Antibody recognition of a Bdellovibrio C-type lysozyme inhibitor domain

The surface covered by this antibody Fv consisted of several strands and their adjoining loops on a C-type lysozyme inhibitor domain-containing protein from Bdellovibrio. It presented a mixture of hydrophobic, polar and charged side chains.

Target sequence: MKILKSIVLVALSLSAVNASAYGLECTTQSHIMDFLTLDRDGGEETITVNYLSERKERFLVIKHTHEHIVAVKGQVSESNPNKVELLLDASGNGQMALYGQTADVSCTEK

Starting Fv: VH: QVQLVQSGAEVKKPGSSVKVSCKASGGTIRNDLIHWVRQAPGQGLEWMGIIYALIDYTYYNQRFKGRVTITADESTSTAYMELSSLRSEDTAVYYCARSLVFATPPDGLSVWGQGTLVTVSS VL: DIVMTQTPLSLSVTPGQPASISCRSSQSLLQRRGVTELHWYLQKPGQSPQLLIYEVSNRASGVPDRFSGSGSGTDFTLKISRVEAEDVGVYYCMQDVRFPHTFGQGTKLEIK

Folding the sequences together gives this model.
Amino acid sequence: MKILKSIVLVALSLSAVNASAYGLECTTQSHIMDFLTLDRDGGEETITVNYLSERKERFLVIKHTHEHIVAVKGQVSESNPNKVELLLDASGNGQMALYGQTADVSCTEK
Amino acid sequence: QVQLVQSGAEVKKPGSSVKVSCKASGGTIRNDLIHWVRQAPGQGLEWMGIIYALIDYTYYNQRFKGRVTITADESTSTAYMELSSLRSEDTAVYYCARSLVFATPPDGLSVWGQGTLVTVSS
Amino acid sequence: DIVMTQTPLSLSVTPGQPASISCRSSQSLLQRRGVTELHWYLQKPGQSPQLLIYEVSNRASGVPDRFSGSGSGTDFTLKISRVEAEDVGVYYCMQDVRFPHTFGQGTKLEIK
Repeated sequence: MKILKSIVLVALSLSAVNASAYGLECTTQSHIMDFLTLDRDGGEETITVNYLSERKERFLVIKHTHEHIVAVKGQVSESNPNKVELLLDASGNGQMALYGQTADVSCTEK
Repeated sequence: QVQLVQSGAEVKKPGSSVKVSCKASGGTIRNDLIHWVRQAPGQGLEWMGIIYALIDYTYYNQRFKGRVTITADESTSTAYMELSSLRSEDTAVYYCARSLVFATPPDGLSVWGQGTLVTVSS
Repeated sequence: DIVMTQTPLSLSVTPGQPASISCRSSQSLLQRRGVTELHWYLQKPGQSPQLLIYEVSNRASGVPDRFSGSGSGTDFTLKISRVEAEDVGVYYCMQDVRFPHTFGQGTKLEIK
């Protein structure tokens, strides 16, 4: 059963490397927002909005598809107005919405 | 098309407070930052602080040492700036001005109120 | 705080001649995405300030094309290619990059 153990080790290694590589840093044009990050930490996936005032807001991710990320504060629902959304193309460019206000966004993997 | 209309001139004693209003009309304020800027007689412009009323986001210039409070009433589309513990050096014209929270590219203070003269004298 | 320094503080110009106003910041105004929130305002006599140039070089609505802005990092310039009588007033640069936001001291433009 040496082949089966090798396959399992390769799959676990790929999963761990891929999980640790999935994070984003995104920038937009705003008078009050500096940047936002998507992070996975302790099994929890969050978006952190970093303001120019050094204020931070954390949003719990409730939806993460290839193109669409939704994170909320409080009630777990896509209809919750206290949310941040990202709609991204394969290059990491697209639109964001923060409390329903939309802007162009550019994201890179970190 | 957004217009900012401020409350009228005021004369105040040292040690009192003043509250200046700034009413927005002709549009929504959902994407608006309301800034407060003052100008002492014959002097330049001094930034006092901002409010983004939708999320109660405020930031105050520390030069005022906590004497400034900026609030908003969304139902009337009106922002307020209150300056407490007034001194003669606070004699100035007080302006409200608007920028957008998100714009591409970011705008400046694109709309200004007419200004409110506050005179502090004993 | 970011200190904004304007030169000259006063400028007297013959109508039809060019004018140039310098604004220097104590720190770089370059932000993450190459954005530079440096703005210019004109305050005509007896009036509120009005936006003239935003984000270094973009003219606000209704601003004549004889006004132009340029610069990067810490050094910025407002130019008027041909000064007209209506251009009289005080010009301010402003940074919108860091709190507190700050203005330059102003440059008074007068007609000779």

All structures and outcomes described here were computed from models of the interface, and none was measured. Antibody residues are marked HC (heavy chain) or LC (light chain) and numbered sequentially along each chain; unmarked residues belong to the target. Each candidate was made from, and compared with, the reference, meaning the best design up to that point.

1. The first candidate had leucine in place of LC Arg32, a CDR-L1 residue that formed salt bridges with the target's Glu25 and Asp34 and lay against Thr27 and Phe35. It was predicted to bind worse and was set aside. No reliable pose emerged, but a likely cost was the loss of a positive charge facing the acidic patch.

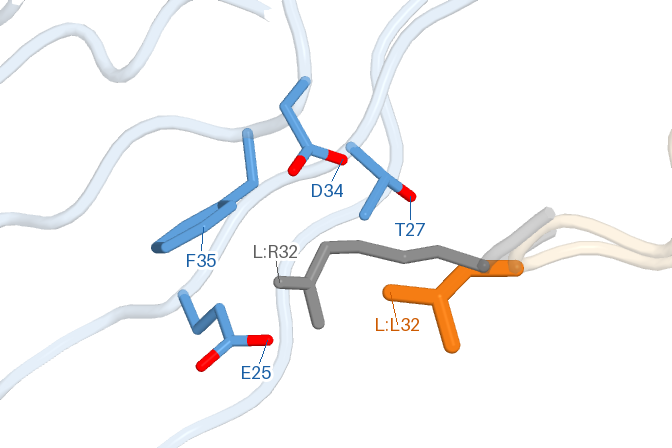
Leucine in place of LC Arg32, overlaid on the reference pose, with the old side chain gray, the new one orange, and target Glu25, Thr27, Asp34 and Phe35 blue. Throughout, dashed lines are the polar contacts of just the one model drawn; the description keeps to bonds found in a majority of the models.

2. Glycine was put in place of HC Pro106, which rested against Gln29 from CDR-H3. Predicted binding was about the same, and the reference stood. Glycine made no lasting contact, while LC Gln31 and LC Glu37 gained hydrogen bonds to Gln29, and LC Glu37 and HC Asp107 lost side-chain bonds to His31. These shifts may have offset each other.

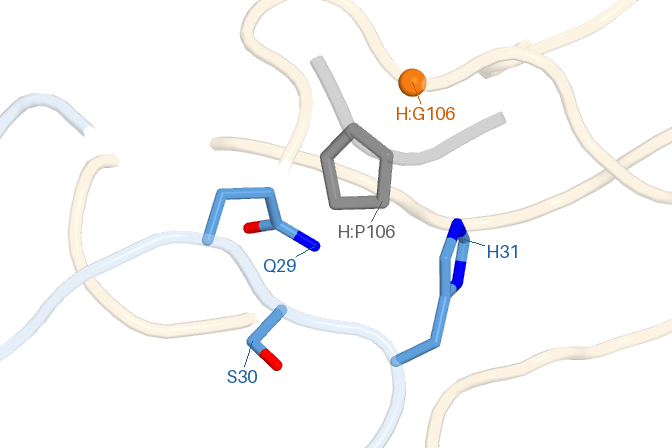
Glycine in place of HC Pro106, with target Gln29, Ser30 and His31.

3. This candidate carried asparagine in place of HC Val101, which touched Ile32 and hydrogen-bonded through its backbone to Ser30 and His31. It was predicted to bind about equally well and was not adopted. Asparagine kept the same partners, suggesting that either small side chain could support this part of CDR-H3.

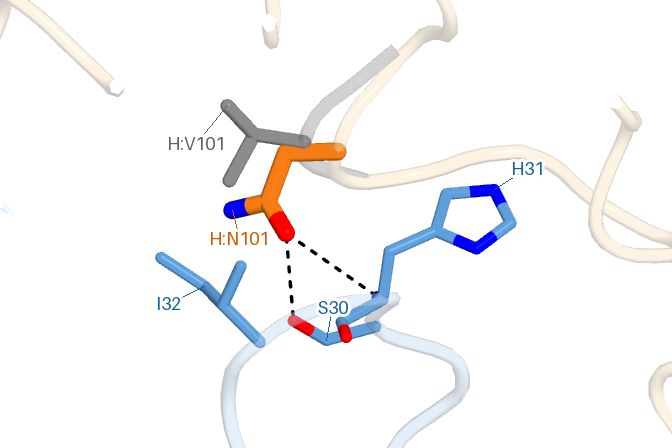
Asparagine in place of HC Val101, with target Ser30, His31 and Ile32.

4. In CDR-L3, asparagine stood in place of LC Phe99, whose ring lay on Leu52 and Ser53. The candidate was predicted to bind far worse and was dropped. Its placement on the target was uncertain, although a small amide would plausibly cover a leucine less well than an aromatic ring.

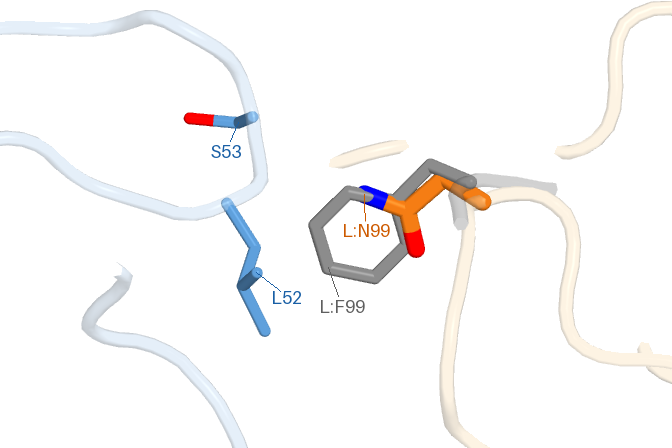
Asparagine in place of LC Phe99, with target Leu52 and Ser53.

5. Two mutations came together: arginine in place of HC Ser99, which only grazed His31, and leucine in place of LC Val35, which contacted Gln29. The pair was predicted to bind far worse, and neither was kept. No dependable complex was modelled. Crowding by the larger side chains was possible, but their effects could not be separated.

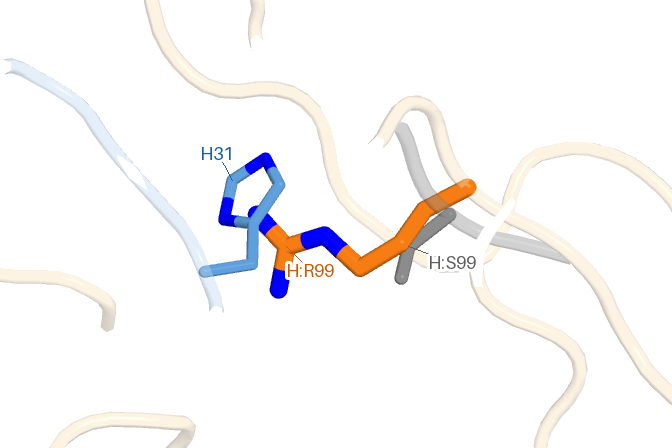
Arginine in place of HC Ser99, with target His31.

6. Threonine in place of HC Pro106, beside Gln29, was combined with asparagine in place of LC Arg32, the partner of Glu25 and Asp34. Binding was predicted to be worse, so the reference remained. The pose was unresolved. Loss of the salt bridges would fit both this result and candidate 1, though the threonine may have contributed.

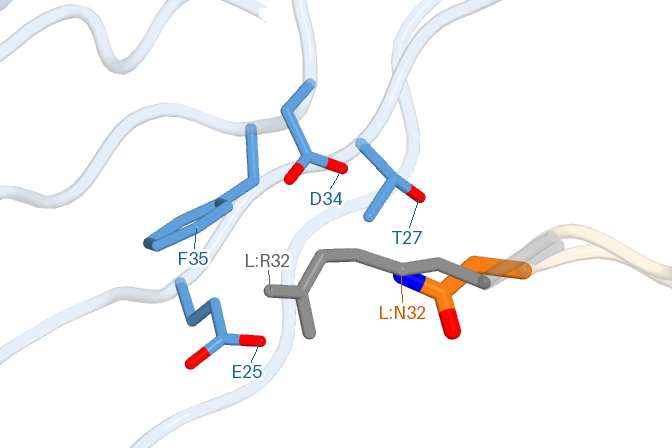
Asparagine in place of LC Arg32, overlaid on the reference pose, with target Glu25, Thr27, Asp34 and Phe35.

7. Alanine in place of HC Ser99 removed a hydroxyl from a residue at the fringe of His31. This candidate was predicted to bind worse and was discarded. It gave no trustworthy pose, and so marginal a contact did not explain the result. The hydroxyl may have helped to shape CDR-H3.

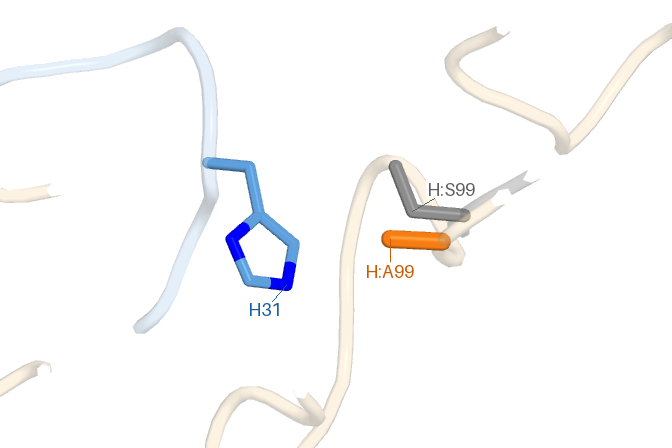
Alanine in place of HC Ser99, with target His31.

8. In CDR-H2, aspartate was put in place of HC Tyr52, which leaned on Ile32. The prediction was for far worse binding, and the tyrosine stayed. New contacts could not be assigned with confidence. A carboxylate is costly to strip of water and was probably a poor neighbour for a hydrocarbon side chain.

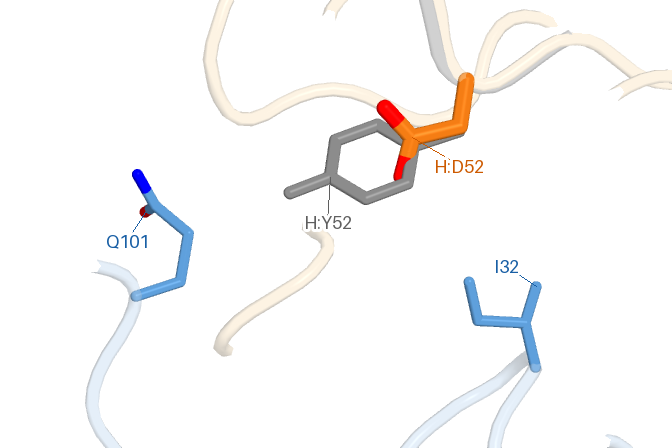
Aspartate in place of HC Tyr52, overlaid on the reference pose, with target Ile32 and Gln101.

9. The next candidate had phenylalanine in place of HC Val101, whose side chain met Ile32 while its backbone held Ser30 and His31. It was predicted to bind far better and became the reference. The old contacts persisted, and the ring also reached Met33, Tyr51 and Leu98, apparently filling a hydrophobic recess beyond the reach of valine or asparagine. Nearby, HC Phe102 gained Met96 and Thr102 as neighbours and HC Tyr52 hydrogen-bonded to Gln101, while HC Pro106 left Gln29.

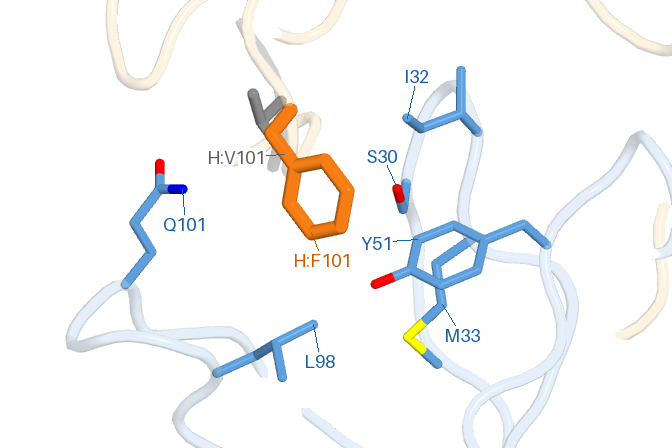
Phenylalanine in place of HC Val101, with target Ser30, Ile32, Met33, Tyr51, Leu98 and Gln101.

10. Glutamine stood in place of HC Phe102, which spanned Thr28, Ser30, Met96, Leu98, Gln101, Thr102 and Ala103. Predicted to bind far worse, the candidate was set aside. Glutamine still touched Thr102 and Ala103 and hydrogen-bonded to the backbone of Ala103 and Asp104, but the other contacts vanished, and HC Phe101 parted from Tyr51. The new polar bonds seemingly could not repay the lost hydrophobic burial.

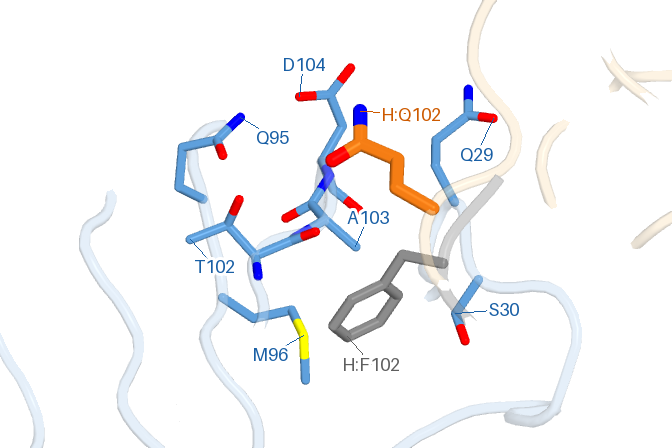
Glutamine in place of HC Phe102, with target residues including Ser30, Met96, Thr102, Ala103 and Asp104.

11. Valine in place of HC Ile55 shortened a CDR-H2 residue that sat among Tyr51, Arg55, Glu57 and Tyr99 and made a backbone hydrogen bond to Arg55. Predicted binding was far worse, and isoleucine was retained. The models did not settle on a pose, so it was only an inference that the extra carbon had been needed to fill the space beside the tyrosines.

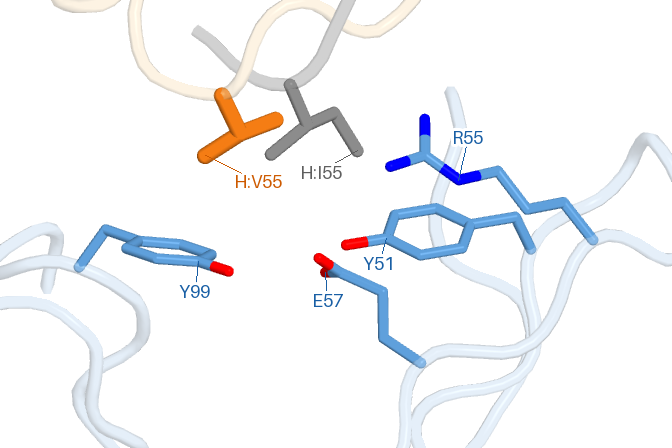
Valine in place of HC Ile55, with target Tyr51, Arg55, Glu57 and Tyr99.

12. Arginine in place of LC Glu37 reversed the charge of a residue hydrogen-bonded to His31. The candidate was predicted to bind better and took over as the reference. Arginine scarcely reached His31, HC Asp107 lost its side-chain bond to that histidine, and HC Ala103 drew away from Gln29 and His31. These contact changes did not account for the improvement.

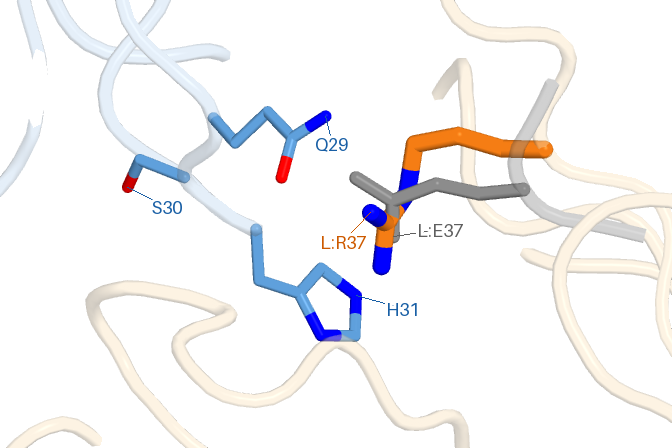
Arginine in place of LC Glu37, with target Gln29, Ser30 and His31.

13. Threonine in place of HC Leu100, which only brushed His31, accompanied asparagine in place of LC Gln31, which bonded to the backbone of Ser30. This candidate was predicted to bind better, and both mutations entered the reference. The backbone of HC Thr100 hydrogen-bonded to His31, and LC Asn31 bonded to Gln29. HC Ala103 settled against Gln29 and Ser30 as HC Phe102 left Ser30, and HC Tyr57 took over packing against Ser53 from LC Phe99. A closer fit around the Gln29–His31 loop was a plausible cause, though neither mutation could be credited alone.

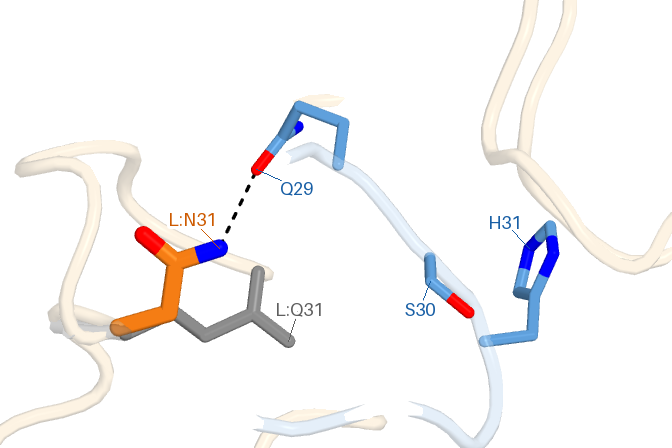
Asparagine in place of LC Gln31, with target Gln29, Ser30 and His31.

14. Glutamine was put in place of HC Tyr57, which lay against Ile32, Tyr51, Ser53 and Arg55 and hydrogen-bonded to Ser53. The resulting Fv was predicted to bind far worse and was not kept. Glutamine retained every partner except Ser53, but HC Ile55 and HC Asp56 lost their backbone bonds to Arg55. The rigid ring had probably both reached Ser53 and braced CDR-H2.

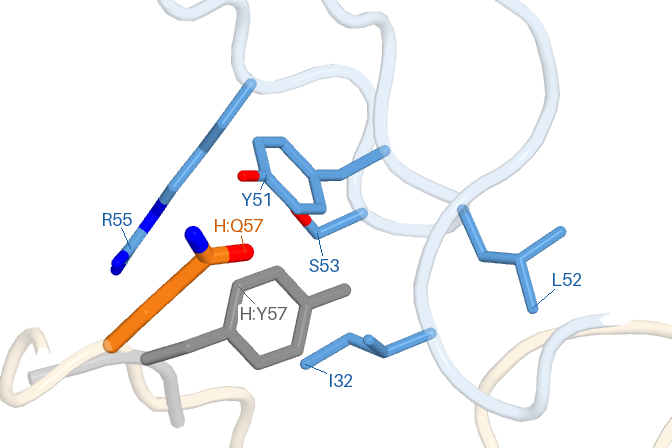
Glutamine in place of HC Tyr57, with target Ile32, Tyr51, Leu52, Ser53 and Arg55.

15. This candidate combined glutamine in place of HC Ile55 with serine in place of LC Arg33. The isoleucine had contacted Tyr51, Arg55 and Tyr99; the arginine had bonded to the backbone of Thr27 and lain along Thr28, Gln29 and Asp104. Far worse binding was predicted, and the reference held. Glutamine hydrogen-bonded to Tyr51 and Glu57 and kept Tyr99 but lost Arg55, while serine bonded to Gln29 and the Thr28 backbone. Trading packing for polar bonds may have been costly at either site.

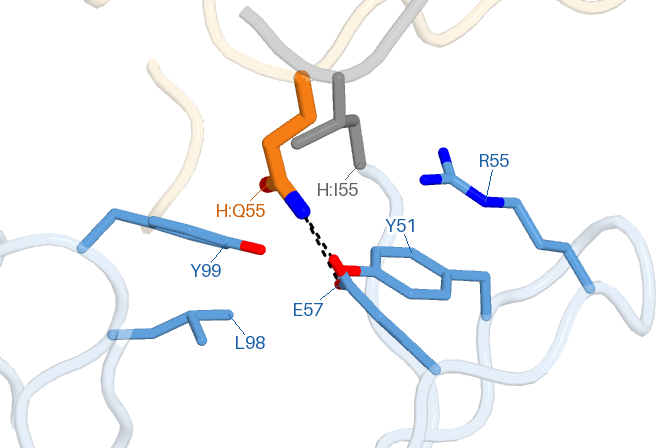
Glutamine in place of HC Ile55, with target Tyr51, Arg55, Glu57, Leu98 and Tyr99.

16. The same positions, with the same original contacts, received methionine in place of HC Ile55 and leucine in place of LC Arg33. This pair was also predicted to bind far worse and was dropped. Methionine kept Tyr51 and Tyr99, but it and HC Asp56 lost hold of Arg55. Leucine lay along Thr27, Thr28 and Gln29 without the hydrogen bond or the Asp104 contact. Hydrophobic character alone seemed insufficient at one or both sites.

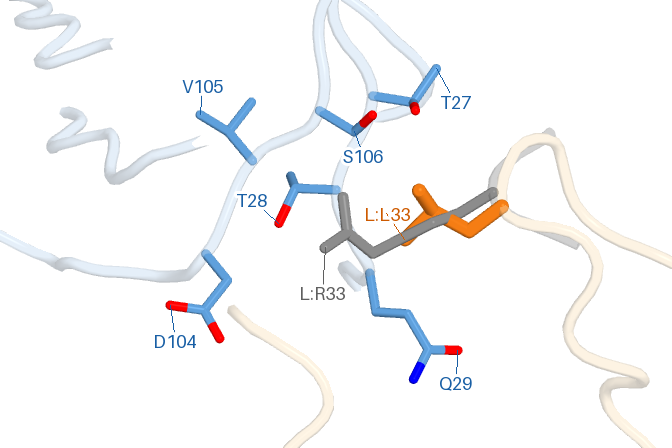
Leucine in place of LC Arg33, with target residues including Thr27, Thr28, Gln29 and Asp104.

17. Threonine in place of HC Asn31, which hydrogen-bonded to Gln101 and the Tyr99 backbone, was paired with arginine in place of LC Val35, a neighbour of Gln29. Predicted binding was essentially unchanged, and the reference was kept. Threonine rested on Gln101 without those bonds, arginine still touched Gln29, and HC Ser99 gained a hydrogen bond to His31. Both positions may have been tolerant, or their effects may have cancelled.

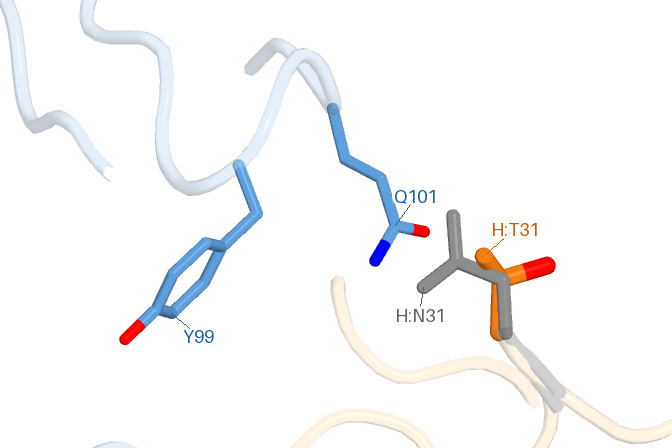
Threonine in place of HC Asn31, with target Tyr99 and Gln101.

The best design of the series was candidate 13, which carried HC Thr100, HC Phe101, LC Asn31 and LC Arg37. It was predicted to bind far better than the starting Fv, and its interface was modelled with confidence.

Final Fv: VH: QVQLVQSGAEVKKPGSSVKVSCKASGGTIRNDLIHWVRQAPGQGLEWMGIIYALIDYTYYNQRFKGRVTITADESTSTAYMELSSLRSEDTAVYYCARSTFFATPPDGLSVWGQGTLVTVSS VL: DIVMTQTPLSLSVTPGQPASISCRSSQSLLNRRGVTRLHWYLQKPGQSPQLLIYEVSNRASGVPDRFSGSGSGTDFTLKISRVEAEDVGVYYCMQDVRFPHTFGQGTKLEIK

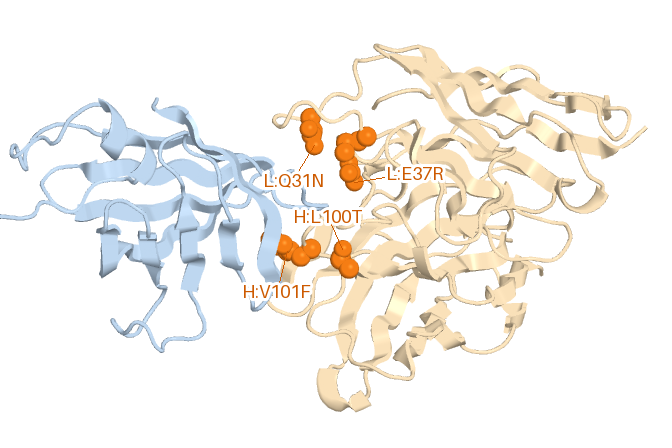
The whole final complex, with the target pale blue, the antibody pale orange and the side chains that differ from the start as orange spheres.

The predictions favored adjacent aromatic rings in CDR-H3: HC Phe101 against Ile32, Met33, Tyr51 and Leu98, and HC Phe102 across Met96, Leu98 and the neighbouring strand. Around them, they preferred aromatic side chains at HC Tyr52, HC Tyr57 and LC Phe99, and the full length of HC Ile55 beside Tyr51 and Tyr99. On the polar surface they favored a positive charge at LC Arg32, facing Glu25 and Asp34, and hydrogen bonds to the Gln29–His31 loop from the CDR-H3 backbone, with HC Thr100 and LC Asn31 supported only as a pair. HC Ser99 and LC Arg37 were preferred for unclear reasons, and the case for LC Arg33 rested on double mutations. The changes to avoid, by these predictions, were exchanging interface rings for polar side chains, shortening HC Ile55 and removing the charge opposite the acidic patch.